# Fitting a nanobody to a nicotinate-nucleotide adenylyltransferase

This site on a probable nicotinate-nucleotide adenylyltransferase from Desulfobulbaceae posed a mixed chemical problem. Hydrophobic side chains and exposed backbone lined a pocket, while charged and polar groups surrounded it. A binder had to complement both surfaces and make up for the water it displaced.

Target sequence: MYVNKKPHRIGVFGGTFDPVHEGHVRLAGYVLRKKLVQEILFLPAAQPPHKETAMAPFVHRVAMLKIALTAGSDMSVSTLESRRCGPSYTVDSLQALQREYPGTRLAFLMGADSLMELHQWFRYSEILHLADLIVVSRKGISDRKCTGAIRRLPGNFFPVSDSRSTFPIFRQTDGGATIYYLGDFSSPVSSSMVRRQLQAGNRPQGLDKNVFSYIQAHHLYGPQPCAT

Starting nanobody: EVQLVESGGGLVQPGGSLRLSCTTSTSINRFDGMGWYRQAPGKQRELVASISDDGRTYYADSMKGRFTISRDNARNTVFLEMNNLTTEDTAVYYCNAERDRMTRHGGEYWGQGTQVTVSS

Backbone model:
């Protein structure tokens, strides 16, 4: 019998995952090792805003995610965004997840570059009411620049001390959202460079071998055949 | 707003050389990768060469040994050196840059293209 239990916390990892690669999986594992969440839910976008190039179909991006994630792990995939029409806005997905997981605390994963532009996201202030943020360092954005941006967010985010943590934590004065800044993660792999290697006919670095086999079997991302 | 401007295209005889330049309106260090694509009449756009933010280069198999991609971070410029050109290299060449953010808000950017014509 549980006498006292912390709320179950789900990390939400939104993205295109086009394709998923070792950088994604390592980031999810890194966040889990920091004990900020008990599980990571990968949330592939069905129709991400602002994409000019065609993505691999949603069903294939989900299949590749499932291949990359170990069965029975603390990592899983949601197909939530395939069930809505229109663009895949984060605020809508977080609202739907709150209904699907009542009593859980959501923490949304984002890069420092996304934090710097969070104020441009569709209905971004509502995101801060729906989830904590886990912000991960990105090349070209200093720790000072990112933590300064956190302090300028609406809701009066102030740094707090936690003797059990080695990374900055920010809380709103009224007990709202918490923001965690993880400044020591990096990965040399990106989906864009994986796709470019595949387009060049090369074997990509940082791509799971079974994901690569799936890509080849389904003719994803390779040189496109001539239209004639 | 990110802008990519290509230059250096033109008419060249078979066996000749050209150097394409792509200058960006922002630091090229902000992109995970930049590269060159080309589109010949009646064909789909295809990758020519790509260079990552850490300097790794990738080439389509048919371009290996003839084309060289490089970057100049101080000038926010990526170059494509094209040697031993043939008539099959005639195409519009496009500069491309991509920022792979961890969220769905990543960006892909294209230049307007520069014509390369290889003809006797």
């Amino acid at each position: 019998m549980y006498v006292n239990k912390k709320p179950h916390r789900i990390g939400v990892f939104g993205g295109t995952f086009d394709p998923v690669h070792e950088g994604h999986v390592r980031l999810a594992g890194y966040v889990l090792r920091k004990k900020l969440v008990q599980e990571i839910l990968f949330l592939p976008a069905a129709q991400p805003p602002h994409k000019e190039t065609a993505m691999a179909p949603f069903v294939h991006r989900v299949a590749m995610l499932k291949i990359a994630l170990t069965a029975g792990s603390d990592m899983s995939v949601s197909t939530l965004e395939s069930r809505r029409c229109g663009p895949s806005y984060t605020v809508d997905s977080l609202q739907a997840l709150q209904r699907e997981y009542p009593g859980t605390r959501l923490a949304f994963l984002m890069g420092a570059d996304s934090l710097m532009e969070l104020h441009q996201w569709f209905r971004y202030s509502e995101i801060l009411h729906l989830a904590d943020l886990i912000v991960v360092s990105r090349k070209g954005i200093s720790d000072r620049k990112c933590t300064g941006a956190i302090r300028r967010l609406p809701g009066n985010f102030f740094p707090v001390s936690d003797s059990r943590s080695t990374f900055p934590i920010f809380r709103q004065t009224d007990g709202g959202a918490t923001i965690y800044y993880l400044g020591d993660f990096s990965s040399p792999v990106s989906s864009s460079m994986v796709r470019r290697q595949l387009q060049a006919g090369n074997r990509p670095q940082g791509l799971d071998k079974n994901v690569f086999s799936y890509i080849q079997a389904h003719h994803l991302y390779g040189p496109q055949p001539c239209a004639t | 707003e990110v802008q990519l401007v290509e230059s250096g295209g033109g008419l060249v005889q078979p066996g000749g050389s050209l150097r394409l330049s792509c200058t960006t309106s922002t630091s090229i260090n902000r992109f995970d990768g930049m590269g060159w694509y080309r589109q010949a009449p009646g064909k789909q756009r295809e990758l020519v060469a790509s260079i990552s933010d850490d300097g790794r280069t990738y080439y389509a198999d048919s371009m290996k040994g003839r084309f060289t991609i490089s970057r100049d971070n101080a000038r926010n410029t990526v170059f494509l050196e094209m040697n031993n050109l043939t008539t099959e290299d005639t195409a519009v060449y496009y500069c491309n840059a991509e920022r792979d953010r961890m969220t769905r808000h990543g960006g892909e950017y294209w230049g307007q293209g520069t014509q390369v014509t290889v003809s006797s």

Every structure and binding outcome here was predicted by a model, not measured. Residues are numbered sequentially along each chain, without an antibody numbering scheme. Each trial changed the parent sequence, meaning the best design up to that point.

## CDR2 and the tip of CDR3

Trial 1 combined Y58V, M102I and R104A, and likely won on binding against the parent sequence. Binder V58 kept the tyrosine's contact with target Q197 but lost M193. Binder I102 still lay against target F13, L27 and R138, without the methionine's reach to M110 and G111. Binder R104 had formed a salt bridge with target E81 and hydrogen bonds with S88 and T90, whereas alanine only grazed G14. Elsewhere, the backbone of binder G33 gained a hydrogen bond to target R196.

These changes, mostly losses, did not readily explain the result, although burying an arginine may have cost more than its bonds repaid. All three swaps were carried forward, with no way to divide the credit.

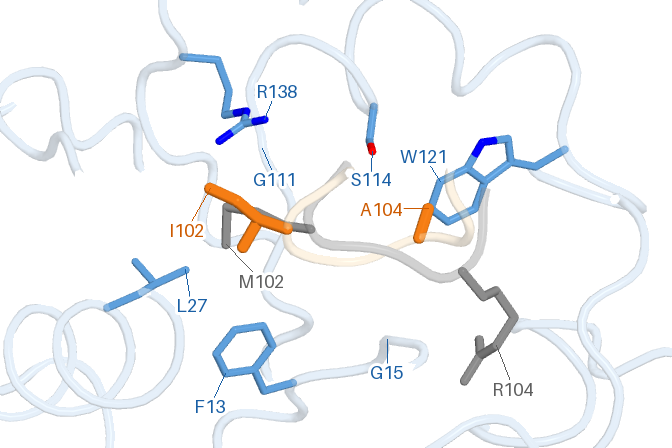
M102I and R104A, with old side chains gray and new ones orange, near target F13, L27, W121 and R138 in blue. The close-ups each come from a single predicted structure, whose polar contacts are dashed; the description keeps to bonds found in a majority of the models.

Trial 2 introduced D53E, N96Q and D100N, which in this model appeared to leave the nanobody far worse at binding. Binder D53 had paired with target K139, binder N96 had hydrogen-bonded to target R196, and binder D100 to the backbone of target S191. The variant could not be placed reliably, so no new contacts explained why these conservative swaps fared so poorly.

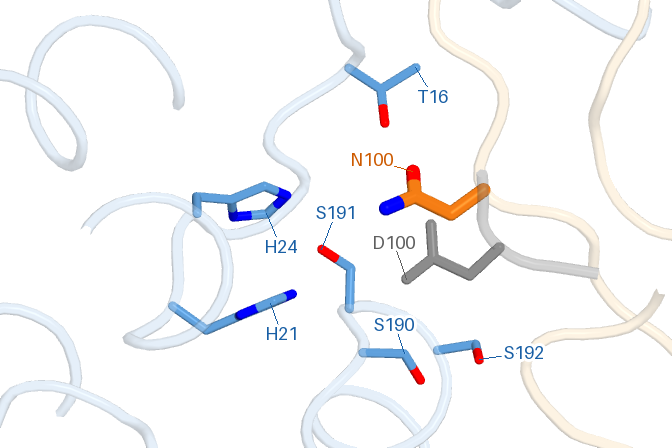
D100N beside target H21, S190, S191 and S192.

Trial 3 made I102R, T103E and G106E, and showed a predicted loss of affinity relative to the parent sequence. The pose shifted, and binder R102 left the isoleucine's hydrophobic neighbours to pair with target E81. Binder E103 traded target M110 for Y89, T90 and W121, while binder E106 sat near the like charge of target E117. Repulsion and lost hydrophobic contact may have outweighed the new polar bonds.

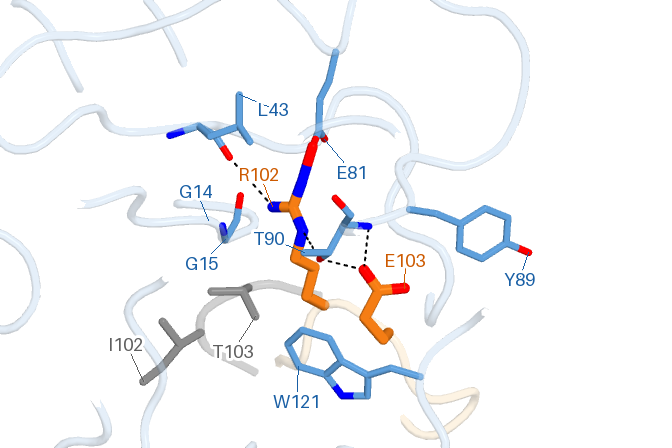
I102R and T103E near target E81, Y89, T90 and W121, with the old binder overlaid on the new pose.

## The helix face and the pocket

Trial 4 brought S50A, S52D and D53E, and likely tied with the parent sequence on binding. Binder A50 lost the serine's hydrogen bond but still touched target R196, and binder D52 stayed against target M193. Binder E53 let go of target K139, but binder D54 took over the salt bridge, perhaps compensating. The swaps were not kept.

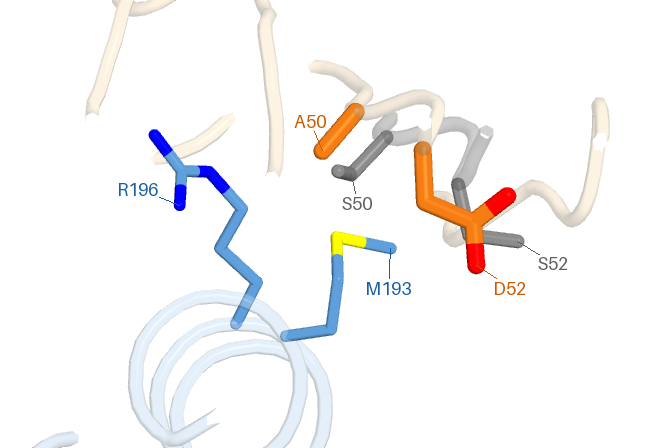
S50A and S52D beside target M193 and R196.

Trial 5 tested I102F, which appeared to leave modelled binding no better or worse. The ring retained target F13, L27 and R138 and also reached M110, G111 and V136. The pocket seemed to accept a larger hydrophobic group without rewarding it, and isoleucine stayed.

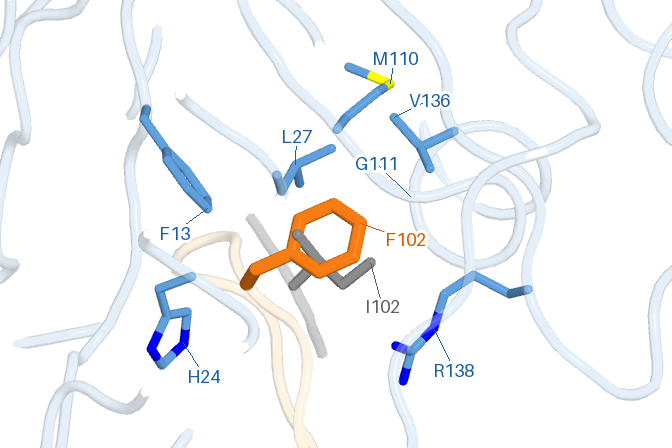
I102F among target F13, L27, M110, V136 and R138.

Trial 6 combined D32E, S50G and S52R, and showed a large loss of predicted affinity compared with the parent sequence. Binder E32 gained bonds to target R138 and S190, and binder R52 still touched target M193. However, target R196 lost its hydrogen bonds to binder positions 50 and 33 and its salt bridge to binder E98. Since S50A had been tolerated in trial 4, this wider disruption was a likelier cause than the missing hydroxyl alone.

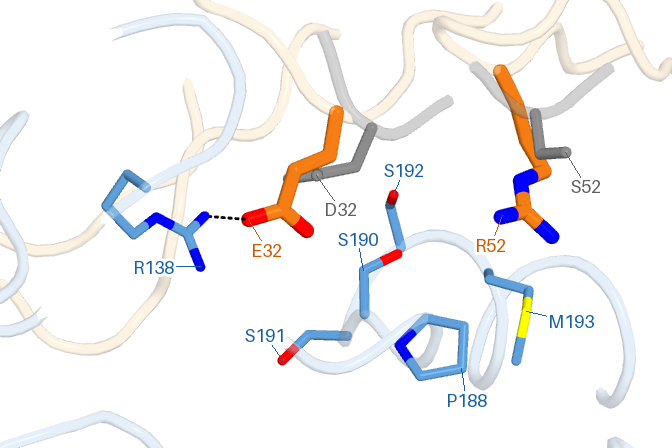
D32E and S52R near target R138, S190 and M193.

## The pocket rim and its flanks

Trial 7 made only D100S, which likely lost heavily on binding against the parent sequence. Serine kept the backbone hydrogen bond to target R138, but gave up the aspartate's contacts with target S190 and S191, including the bond to the S191 backbone. That residue lay at the start of a helix, where free backbone NH groups typically welcome a carboxylate. A short, neutral side chain was probably a poor substitute.

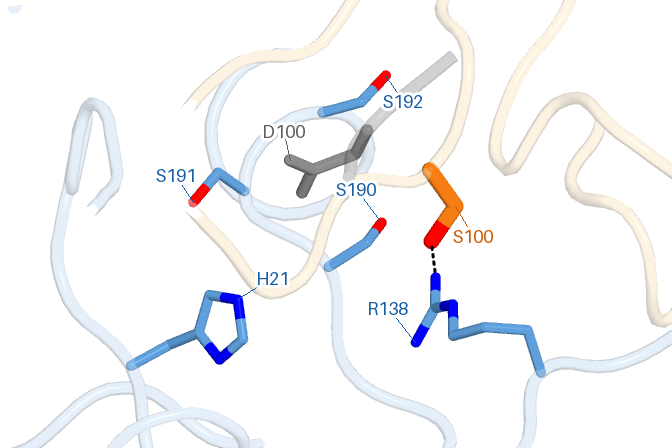
D100S beside target R138, S190, S191 and S192.

Trial 8 tested A104M, which in this model appeared neither to help nor to harm binding. Where alanine had just brushed target G14, methionine reached F108 and W121. Meanwhile, binder I102 exchanged target F13 for H24. Filling this space seemed to bring no net benefit, so alanine remained.

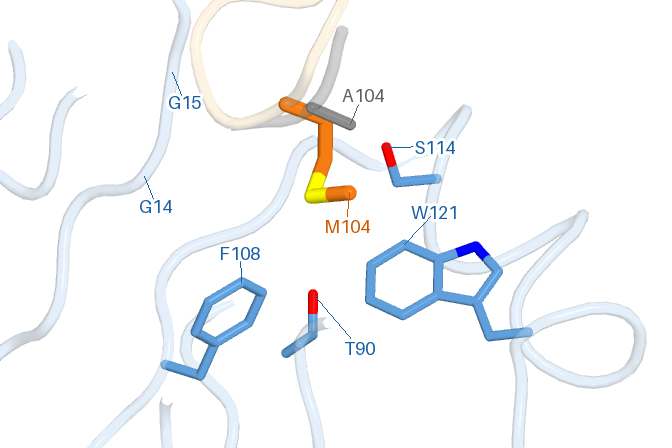
A104M near target G14, F108 and W121.

Trial 9 introduced D53P, V58L and Y59L, and computed affinity fell below that of the parent sequence. Binder L58 extended its contacts from target Q197 to R196 and A200, while binder L59 lost the tyrosine's faint touch on target A200. Binder P53 gave up the salt bridge to target K139. That loss, or proline's constraint on CDR2, may have contributed, but neither was isolated.

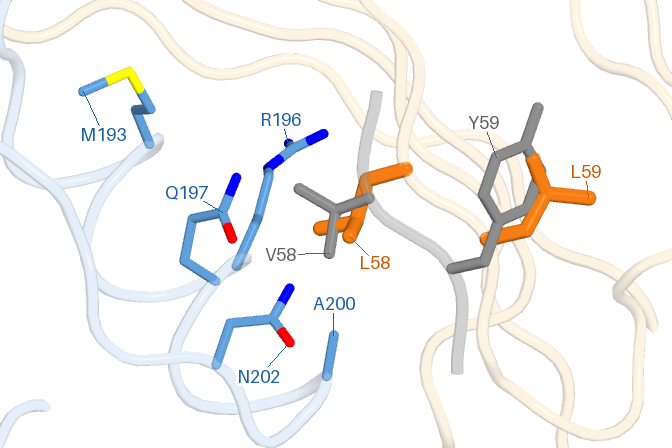
V58L and Y59L near target R196, Q197 and A200.

## CDR1 and the neighbouring loops

Trial 10 combined G35R, G106Y and E108L, and likely lost to the parent sequence on binding by a wide margin. Binder G35 had lain close to target R196, binder G106 had lacked a steady partner, and binder E108 had hydrogen-bonded to target T53. No dependable pose emerged, so repulsion between the new arginine and target R196 remained only a guess.

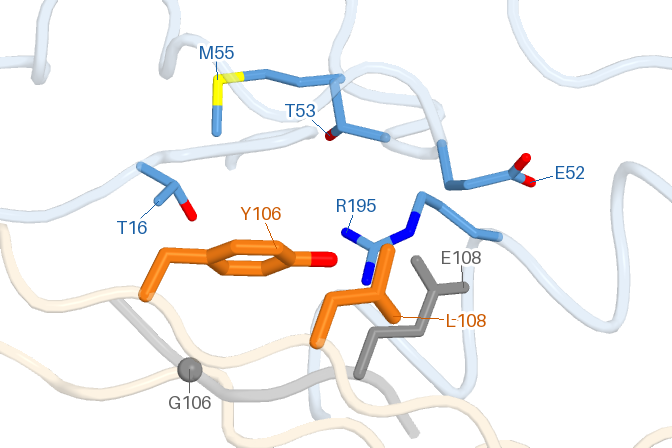
G106Y and E108L near target E52, T53 and R195.

Trial 11 made G33E, A104M and H105A, which appeared to leave modelled binding about the same. Binder E33 replaced glycine's backbone hydrogen bond with contacts along target S192, M193 and R196, while binder Y37 gained a bond to that arginine. Binder M104 met target S114 and W121, and binder A105 lost the histidine's contact with target P48 and P49. Gains and losses may have cancelled, and the parent sequence stood.

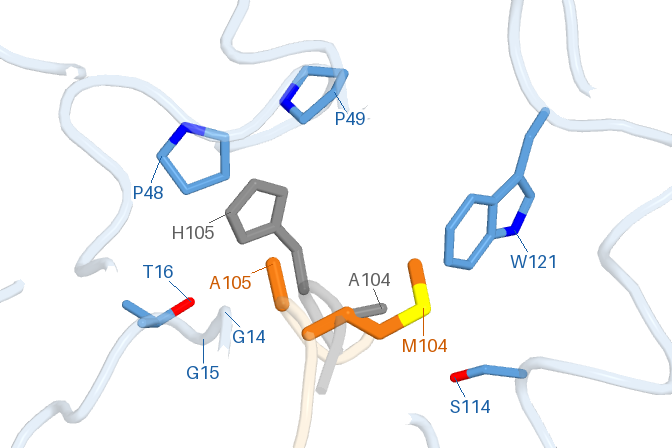
A104M and H105A near target P48, P49, S114 and W121.

Trial 12 tested G33K alone, and showed a steep drop in predicted affinity from the parent sequence. The glycine backbone had bonded to target R196, but the lysine variant had no trustworthy placement. Because glutamate had been tolerated here, albeit with other swaps, positive charge near the arginine seemed a better explanation than size.

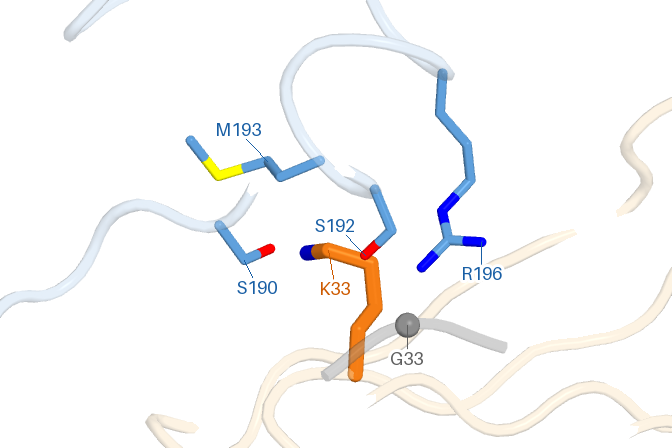
G33K beside target S192, M193 and R196.

Trial 13 brought S50I, I51M and T57S, and likely lost badly on binding against the parent sequence. Binder S50 had hydrogen-bonded to target R196, whereas binder I51 and T57 had made little or no contact. The model could not settle on a complex. Crowding of the arginine by a branched isoleucine was plausible but unproven.

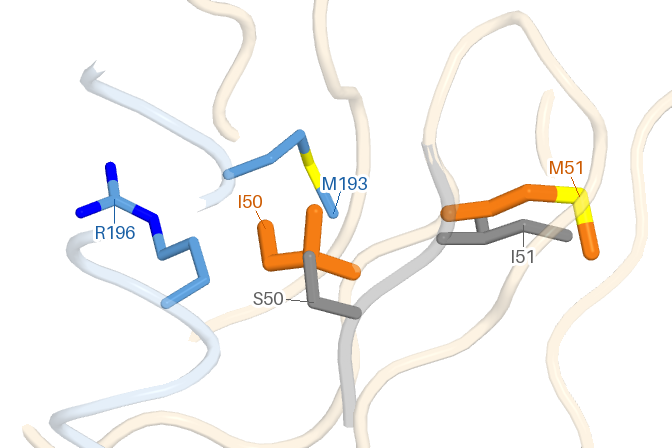
S50I and I51M near target M193 and R196.

## CDR3 in the pocket

Trial 14 combined D100L, R101H and I102V, which in this model appeared to make binding far worse. The original residues had bonded to the backbone of target S191, paired with target E117 and occupied the hydrophobic pocket, respectively. The new pose was too uncertain to interpret, though the outcome matched the earlier trials that removed binder D100.

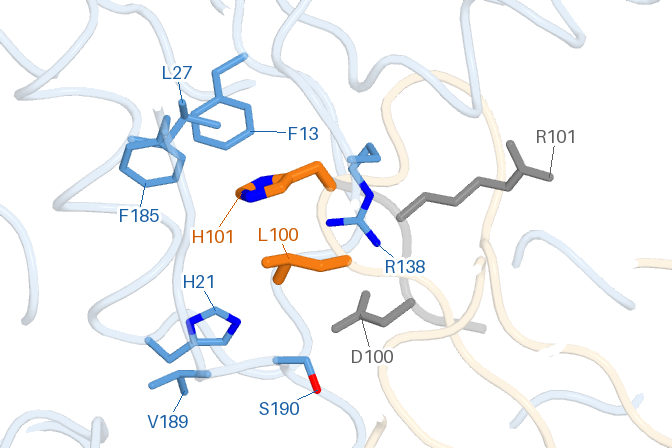
D100L and R101H near target H21, R138, V189 and S190.

Trial 15 tested T103G, and showed a gain in predicted affinity over the parent sequence. Threonine had rested against target M110, whereas glycine formed a backbone-to-backbone hydrogen bond with target G14. Binder I102 gained target L109 and M110 while losing R138. Removing the side chain probably let the loop fit more closely against the pocket's strands, and the swap was kept.

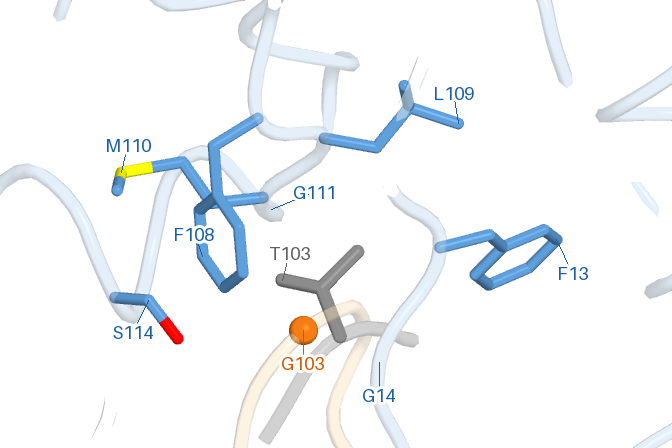
T103G among target G14, L109, M110 and G111.

## What this target wants from a binder

The best design carried Y58V, M102I, T103G and R104A, and was predicted to bind far better than the starting nanobody.

Final sequence: EVQLVESGGGLVQPGGSLRLSCTTSTSINRFDGMGWYRQAPGKQRELVASISDDGRTVYADSMKGRFTISRDNARNTVFLEMNNLTTEDTAVYYCNAERDRIGAHGGEYWGQGTQVTVSS

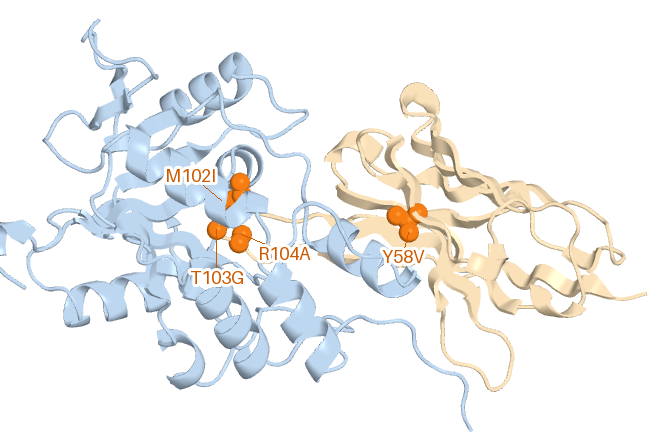
The whole final complex, with the target pale blue, the binder pale orange and side chains that differ from the start as orange spheres.

In CDR3, the predictions favored aspartate at binder position 100, facing the backbone of target S191 and S192. Every design lacking it fared far worse. They favored a hydrophobic residue at binder position 102, with isoleucine and phenylalanine about equal, and glycine at 103 beside target G14. Alanine sufficed at binder position 104.

On the helix face, they favored surrounding target R196 with the binder's CDR1 backbone, a small residue at 50, polar N96 and acidic E98. Binder R99 and R101 also paired with target E117, although neither they, N96 nor E98 were tested alone. The clearest things to avoid were losing the carboxylate at binder position 100 and placing lysine at 33. Combined swaps argued more tentatively against bulk at 50, arginine at 35 or 52, and charged side chains at 102 and 103.